The target, a 2Fe-2S ferredoxin-type domain-containing protein from a Spirochaetaceae bacterium: MRVSFLLNGDKTTLNVQPNTRLIEVLRKDLALTGARPGCLYGTCGFCAILLDGELSLSCMIPAFRVNNCVVTTIEGFMETRDFRDIEIGFHRAGSVPCKFCASAKVLTTHWAITSHPTPDSDTLNRAVNAVQCRCTSYARFSNAIRYSAEVRRKRLHGRKR

The starting design, a 63-residue minibinder: SNEMIKNFARGIVRDGYVEDEYTEEELEEILVKLKKEFEKKEGRPFDFDDMVREFFKWLKENQ

Backbone model:
């Protein structure tokens, strides 16, 4: 199966088997290791990426599914101004995620605050529970999301649209 | 699980494995049925590898 897609802004074309998971392509074929294998059942969140702007679990996506789609991994996302908003938010919250969950928590935060620019408690709880890692407290991670949303709102309102 | 099935069905339609014989929604219904039958028979959760194997087995039998 031949697939062509935009990966972190670059056109990528490769052949995959029907049983190839997207995380295998990212890590093994493309050396993008920020998305991490964990449970491989779609529960831990460590394999998170953005598929057409939506938070998705790359271990549960067949690689052929991304044909003609846009895939953003943490490596590409780190180059954006949206990442800087989140970096500031995490710093303010004192939330320092471990290397296994950091990309997942950052991308989950991005999806939560773009979907809900002022996230309520239900949104915060869903986002916090999407990443099954206890390296930082749920309260600090929840505050990191809240501060990230505030930083982003101030940046966007400070710029003319 | 539902996300996994939706992604697989969408990819199968777009890749042309079933030509125009099945819609994305029809394939989702088939995969849900295969999931239920698998879990009843095997007594364990239907995972990604089970989905791939059971679907292509079903497709071969329904040529």
């Amino acid at each position: 199966m031949r697939v062509s897609f935009l990966l972190n802004g670059d056109k990528t074309t490769l052949n995959v088997q029907p049983n190839t998971r997207l995380i295998e392509v990212l890590r093994k074929d493309l050396a993008l290791t920020g998305a991490r294998p964990g449970c491989l059942y779609g529960t831990c969140g460590f394999c998170a990426i953005l598929l057409d702007g939506e938070l998705s679990l790359s271990c549960m996506i067949p690689a052929f599914r991304v044909n003609n789609c846009v895939v953003t991994t943490i490596e590409g996302f780190m180059e954006t101004r949206d990442f800087r908003d989140i970096e500031i938010g995490f710093h303010r919250a004192g939330s320092v995620p471990c290397k296994f969950c950091a990309s997942a928590k950052v991308l989950t935060t991005h999806w939560a605050i773009t979907s809900h620019p002022t996230p309520d408690s239900d949104t915060l709880n869903r986002a916090v529970n999407a990443v099954q890692c206890r390296c930082t407290s749920y309260a600090r991670f929840s505050n990191a999301i809240r501060y990230s949303a505030e930083v982003r709102r101030k940046r966007l309102h400070g710029r003319k649209r | 699980s539902n996300e996994m099935i939706k992604n697989f069905a969408r990819g199968i339609v777009r890749d042309g494995y079933v030509e125009d014989e099945y819609t994305e929604e029809e394939l989702e219904e088939i995969l849900v049925k295969l999931k239920k039958e698998f879990e009843k028979k095997e007594g364990r959760p239907f995972d990604f590898d089970d989905m791939v194997r059971e679907f292509f087995k079903w497709l071969k039998e329904n040529q």

The site was built mostly from target loops, including P18 to R21 and C59 to P62. Beside them lay F64 and R65 in a helix, with M1 and N67 nearby.

The binder met this surface mainly with two helices. On helix 1, M4 touched the target's M60, F8 lay against P62 and F64, I12 against F64, and D15 against M1, as did Y17 in the following loop. The binder's N7, R10 and R14 gathered around the target's R65. On helix 3, F48, D49, V52 and F56 faced the target's loops, while the binder's D47, just before that helix, touched the target's Y41.

Each round edited the best design so far, the incumbent, and was compared with it. All structures and binding changes here came from computation, and none was observed in an experiment.

## Round 1: F8L, G11R and D49N

Together, F8L, G11R and D49N were predicted to weaken binding greatly. The variant could not be placed on the target with confidence. The edits removed an aromatic ring from the target's P62 and F64, put a long positive side chain where glycine had skimmed F64 and R65, and neutralized the aspartate that formed a salt bridge with R21. Any of these could have hurt.

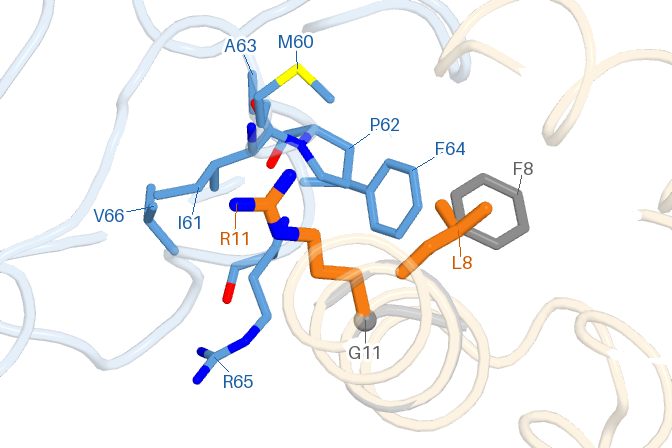
G11R and F8L laid onto the earlier pose near the target's P62, F64 and R65, with old side chains in gray, new ones in orange and target residues in blue. Throughout, dashed lines are the polar contacts of just the one model drawn; the description keeps to bonds found in a majority of the models.

## Round 2: R10E

In the model, the R10E variant seemed to bind less strongly than the incumbent. The binder's R10 had rested against the target's R65 despite their shared positive charge, so glutamate might have looked like a natural partner. Yet no reliable pose emerged. Perhaps contact from the long arginine side chain was worth more than the charge reversal.

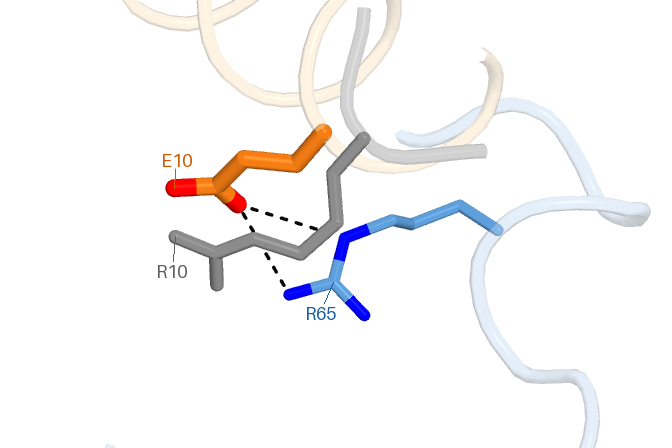
R10E beside the target's R65.

## Round 3: F8H, R10M and F56I

The combination of F8H, R10M and F56I was classed as strongly affinity-lowering in the prediction, and its position on the target was uncertain. Histidine offered a smaller, more polar ring to the target's P62 and F64, methionine replaced the arginine against R65, and isoleucine took away the ring at P18. Their individual costs could not be separated.

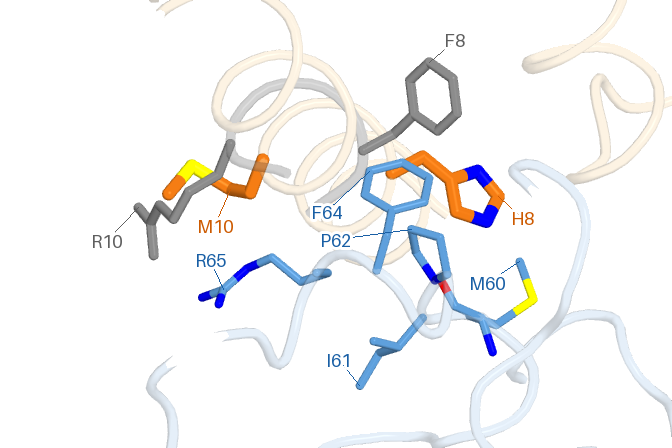
F8H and R10M laid onto the earlier pose, near the target's P62, F64 and R65.

## Round 4: F56Y

With F56Y, predicted binding held steady. Tyrosine lay against the target's P18 just as phenylalanine had. Aromatic faces sit well on proline rings, and the added hydroxyl apparently neither helped nor interfered. The incumbent kept F56.

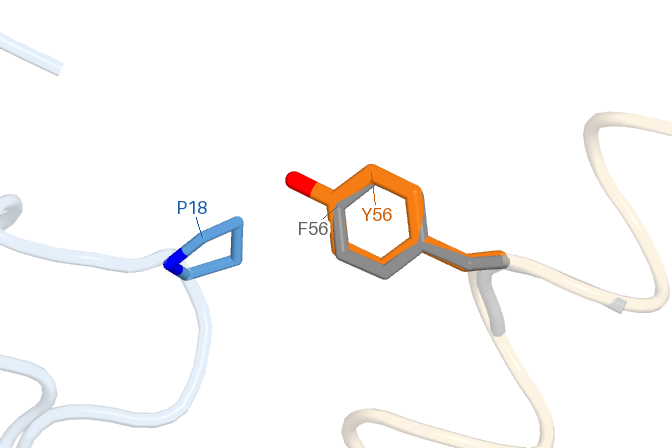
F56Y next to the target's P18.

## Round 5: Y17L, F48M and D49K

Y17L, F48M and D49K together sharply weakened modelled binding, leaving no dependable pose. The binder's Y17 had touched the target's M1, while F48 had nestled among N19, R21, M60, I61 and P62. Flexible methionine may have filled that space poorly, and lysine at 49 turned an attraction to the target's R21 into a likely repulsion. The result said little about any one edit.

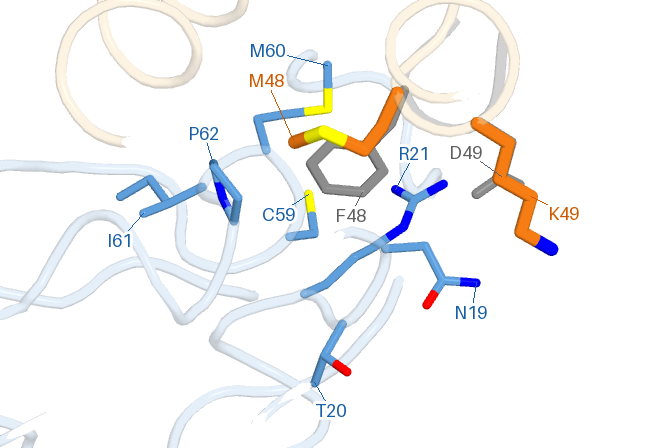
F48M and D49K laid onto the earlier pose, among the target's N19, R21, M60, I61 and P62.

## Round 6: R14M, F48I and F56L

The variant carrying R14M, F48I and F56L was expected to bind far less strongly than the incumbent. Methionine removed a positive charge from near the target's R65, which might help in principle, but both phenylalanines on helix 3 became smaller aliphatic residues. No convincing complex was found. Losing those rings was a plausible cause, though R14M could not be cleared.

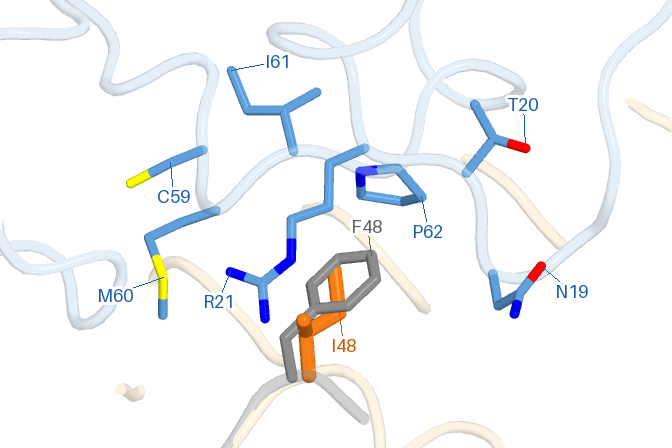
F48I laid onto the earlier pose, with the target's N19 to R21 and C59 to P62.

## Round 7: K33R

K33R came out of the calculation as affinity-preserving. This position on the binder's helix 2 had no consistent contact with the target as either lysine or arginine, and the swap kept its charge. The edit was not carried forward.

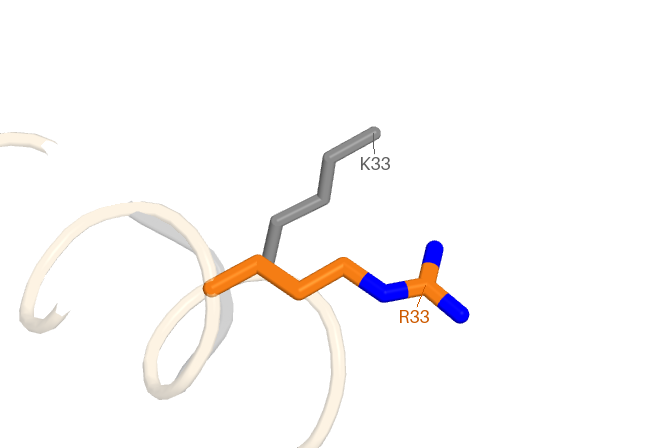
K33R, with no target residue close enough to be drawn.

## Round 8: D49G

With D49G, computed binding weakened, and the pose became uncertain. Glycine removed the carboxylate that had paired with the target's R21, and this time no other edit was involved. That suggested the salt bridge mattered, although glycine could also have loosened the start of helix 3. The asparagine and lysine tried earlier had lacked that negative charge too.

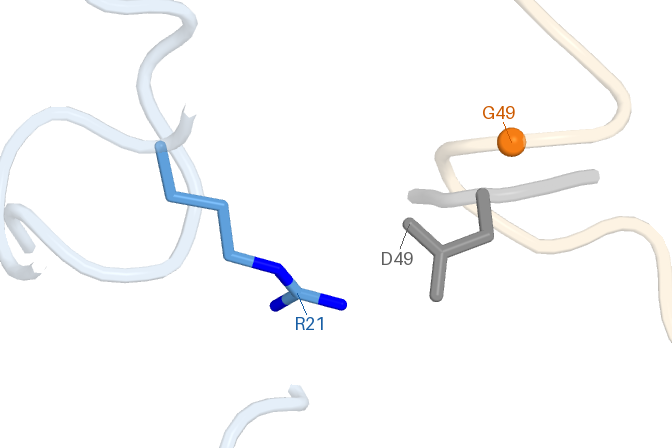
D49G opposite the target's R21.

## Round 9: M4W

M4W lowered the predicted affinity. The binder's methionine had leaned on the target's M60, a meeting of two flexible, nonpolar side chains. Tryptophan offered more surface, but its large, rigid ring may not have fitted there. Without a trustworthy pose, that remained a guess.

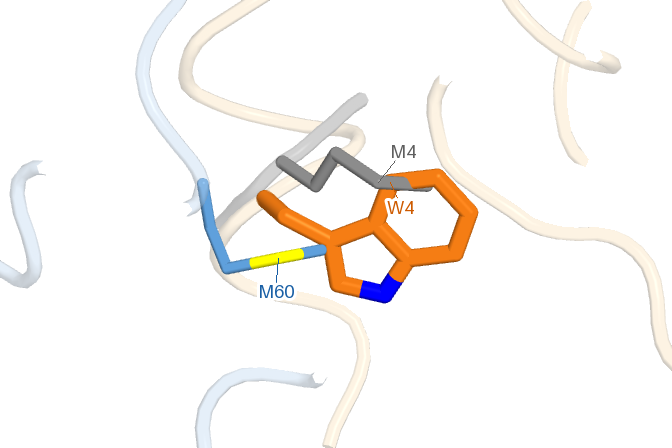
M4W near the target's M60.

## Round 10: Y17L, K35A and K41R

The variant with Y17L, K35A and K41R appeared, in the model, to bind more strongly than the incumbent, and took its place with all three edits. Leucine touched the target's M1 as tyrosine had, a reasonable nonpolar pairing. Positions 35 and 41, on the binder's helix 2, made no lasting target contact before or after. These contacts did not explain the gain, and no single edit could claim it. Still, Y17L was evidently tolerable here, which shifted suspicion for round 5 toward F48M and D49K.

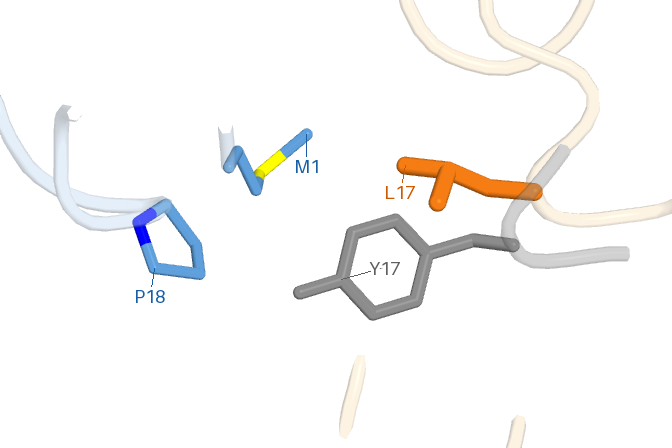
Y17L with the target's M1 and P18.

## Round 11: K57R

K57R was predicted to be affinity-neutral. Although position 57 sat on the binder's helix 3, right after F56, neither lysine nor arginine engaged the target in any sustained way. The incumbent retained its lysine.

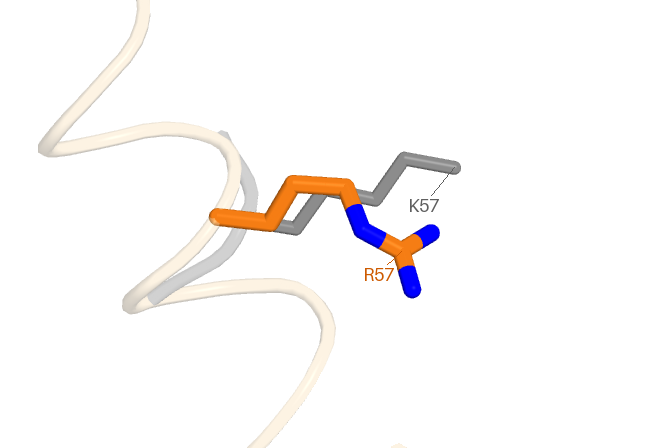
K57R, shown without target residues because none lies close enough.

## Round 12: F48V

With F48V, modelled binding fell steeply, and the binder no longer had a well-defined placement. This round tested position 48 alone. Valine is short and branched, and probably could not span the space between the target's R21 and the M60 to P62 stretch. Along with the methionine and isoleucine variants, it suggested that this spot needed the reach and flat face of phenylalanine, beyond simple hydrophobicity.

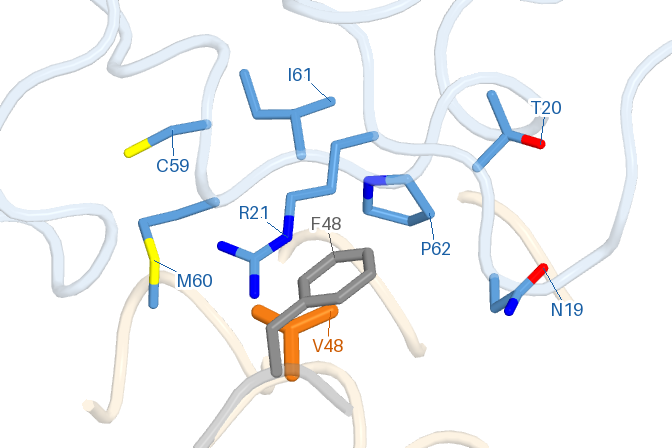
F48V laid onto the earlier pose, facing the target's N19, R21, M60, I61 and P62.

## Round 13: N7D

N7D greatly weakened binding in the prediction. The binder's asparagine had lain against the target's R65 and hydrogen-bonded to it. Aspartate has nearly the same shape and might have formed a salt bridge, but the model settled on no pose. A charge may have been costly so close to the target's nonpolar L51, I61 and P62. As in round 2, putting an acid near R65 did not pay.

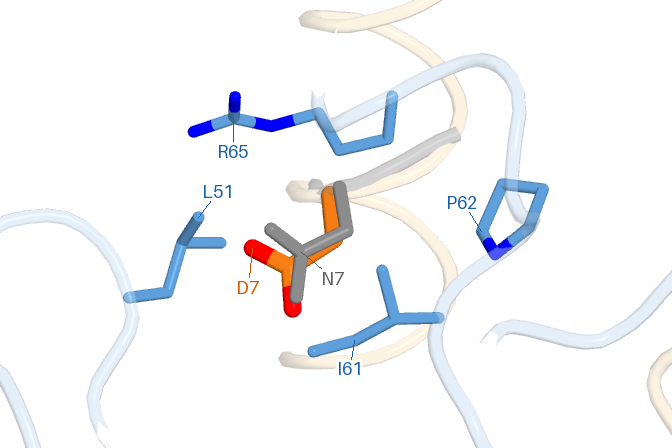
N7D laid onto the earlier pose, near the target's L51, I61, P62 and R65.

## Round 14: F8Y, R10Y and F56W

The F8Y, R10Y and F56W variant looked like a weaker binder than the incumbent in the calculation. The binder's Y8 stayed against the target's P62 and F64 and added a hydrogen bond to the backbone of P18. Y10 rested on R65 without the charge repulsion, and W56 still met P18. Elsewhere, however, the binder's V52 lost touch with P18, and its D15 lost a hydrogen bond that the incumbent made to the target's N67. The new rings may have shifted the fit enough to outweigh the added bond.

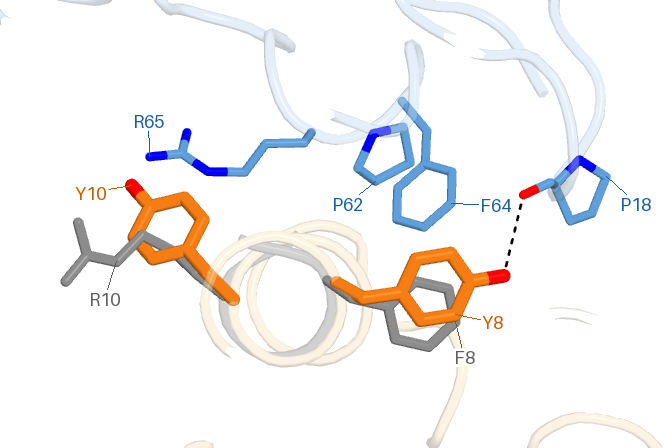
F8Y and R10Y with the target's P18, P62, F64 and R65.

## Round 15: I12A

I12A was computed to be affinity-enhancing, and it joined the incumbent. Isoleucine had pressed against the target's F64, whereas alanine only grazed it. In exchange, the binder's L17 reached F64 and its D15 came against the target's M1, although V52 lost contact with P18. Trimming the side chain seemingly let this end of helix 1 and its loop settle more closely on the target.

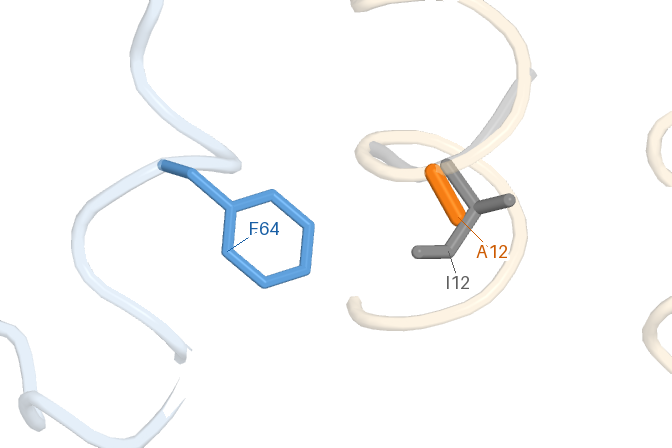
I12A beside the target's F64.

## Round 16: D15V

With D15V, predicted binding improved, and this edit was also kept. The aspartate had touched the target's M1 and hydrogen-bonded to N67. Valine gave up that bond but lay against M1, F64 and N67, and the binder's A12 now made firmer contact with F64. The largely nonpolar patch formed by M1 and F64 probably suited a small hydrophobic side chain better than a carboxylate, which is costly to remove from water.

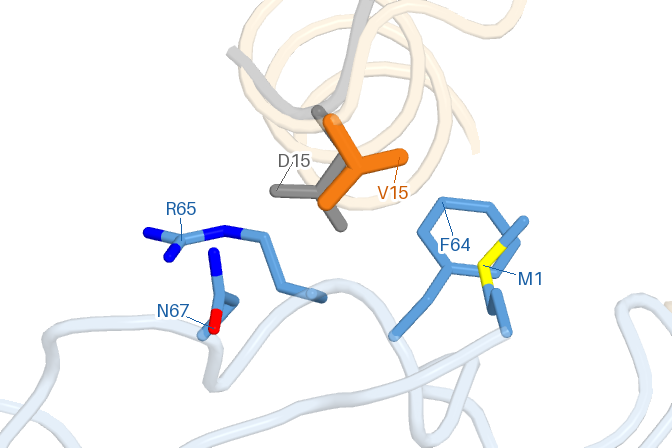
D15V among the target's M1, F64, R65 and N67.

## Round 17: G11L

G11L caused a large drop in expected binding, and the variant could not be positioned reliably. Glycine had only brushed the target's F64 and R65, which could have been read as a gap worth filling. More likely, helix 1 passed so close that a large side chain had no room. The arginine variant in round 1 fitted that reading as well.

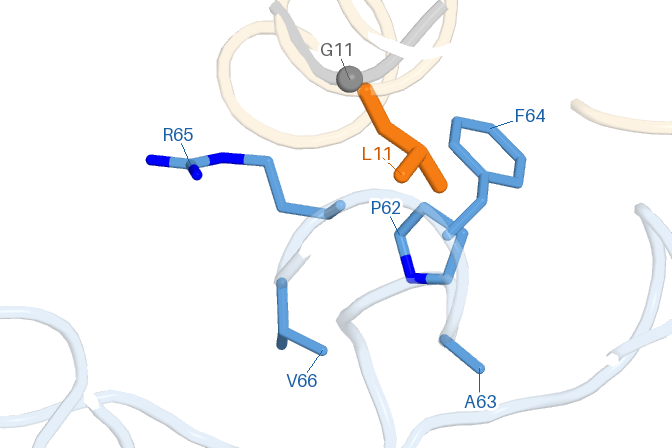
G11L laid onto the earlier pose, against the target's P62 to V66.

## Round 18: A12F

According to the model, the A12F variant bound much less strongly than the incumbent. Phenylalanine still touched the target's F64, but contacts changed around it. The binder's N7 left R65 to meet I61 and hydrogen-bond to the backbone of M60, its L17 lost M1, and its F48 picked up N19. The ring had probably pushed helix 1 out of position, echoing the advantage of alanine over isoleucine.

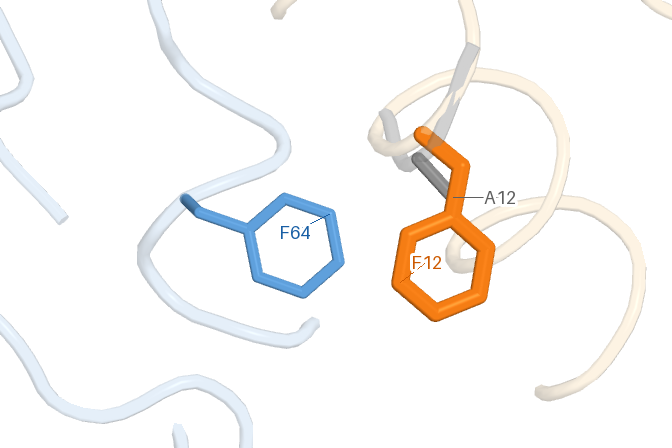
A12F next to the target's F64.

## The resulting design

The best design overall came from round 16: SNEMIKNFARGAVRVGLVEDEYTEEELEEILVKLAKEFEKREGRPFDFDDMVREFFKWLKENQ

It carried I12A, D15V, Y17L, K35A and K41R. Its interface was modelled with confidence, and it was predicted to bind far more strongly than the starting design.

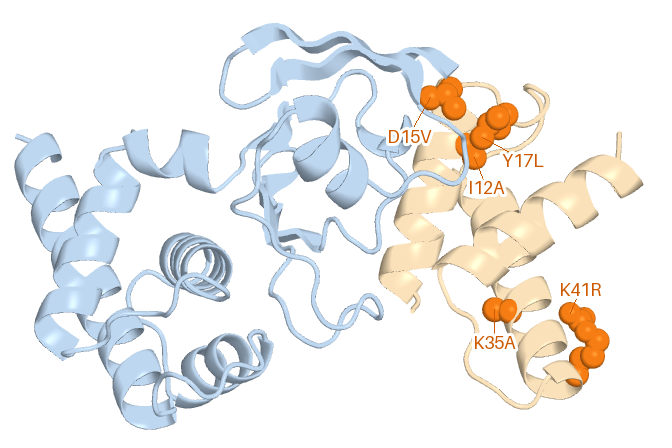
The final complex, with the target in pale blue, the binder in pale orange and the side chains that differ from the start as orange spheres.

## What this target wanted

On helix 3, the predictions favored phenylalanine at binder position 48, set against the target's R21, M60, I61 and P62, with aspartate at 49 to pair with R21. The binder's V52 touched N19, and either phenylalanine or tyrosine served at 56, against P18.

On helix 1, they favored a close fit around the target's F64: glycine at binder position 11, alanine at 12 and a small hydrophobic valine at 15. Leucine at 17 joined that valine against M1 and F64, though it was never tested alone. Methionine at 4 met M60, and neutral asparagine at 7 hydrogen-bonded to R65. Phenylalanine stayed at 8, against P62 and F64, with its alternatives tried only alongside other edits.

The predictions argued against bulk at binder positions 4, 11 and 12, against giving up the ring at 48 or the charge at 49, and against acids at 7 or 10, however inviting the target's R65 looked.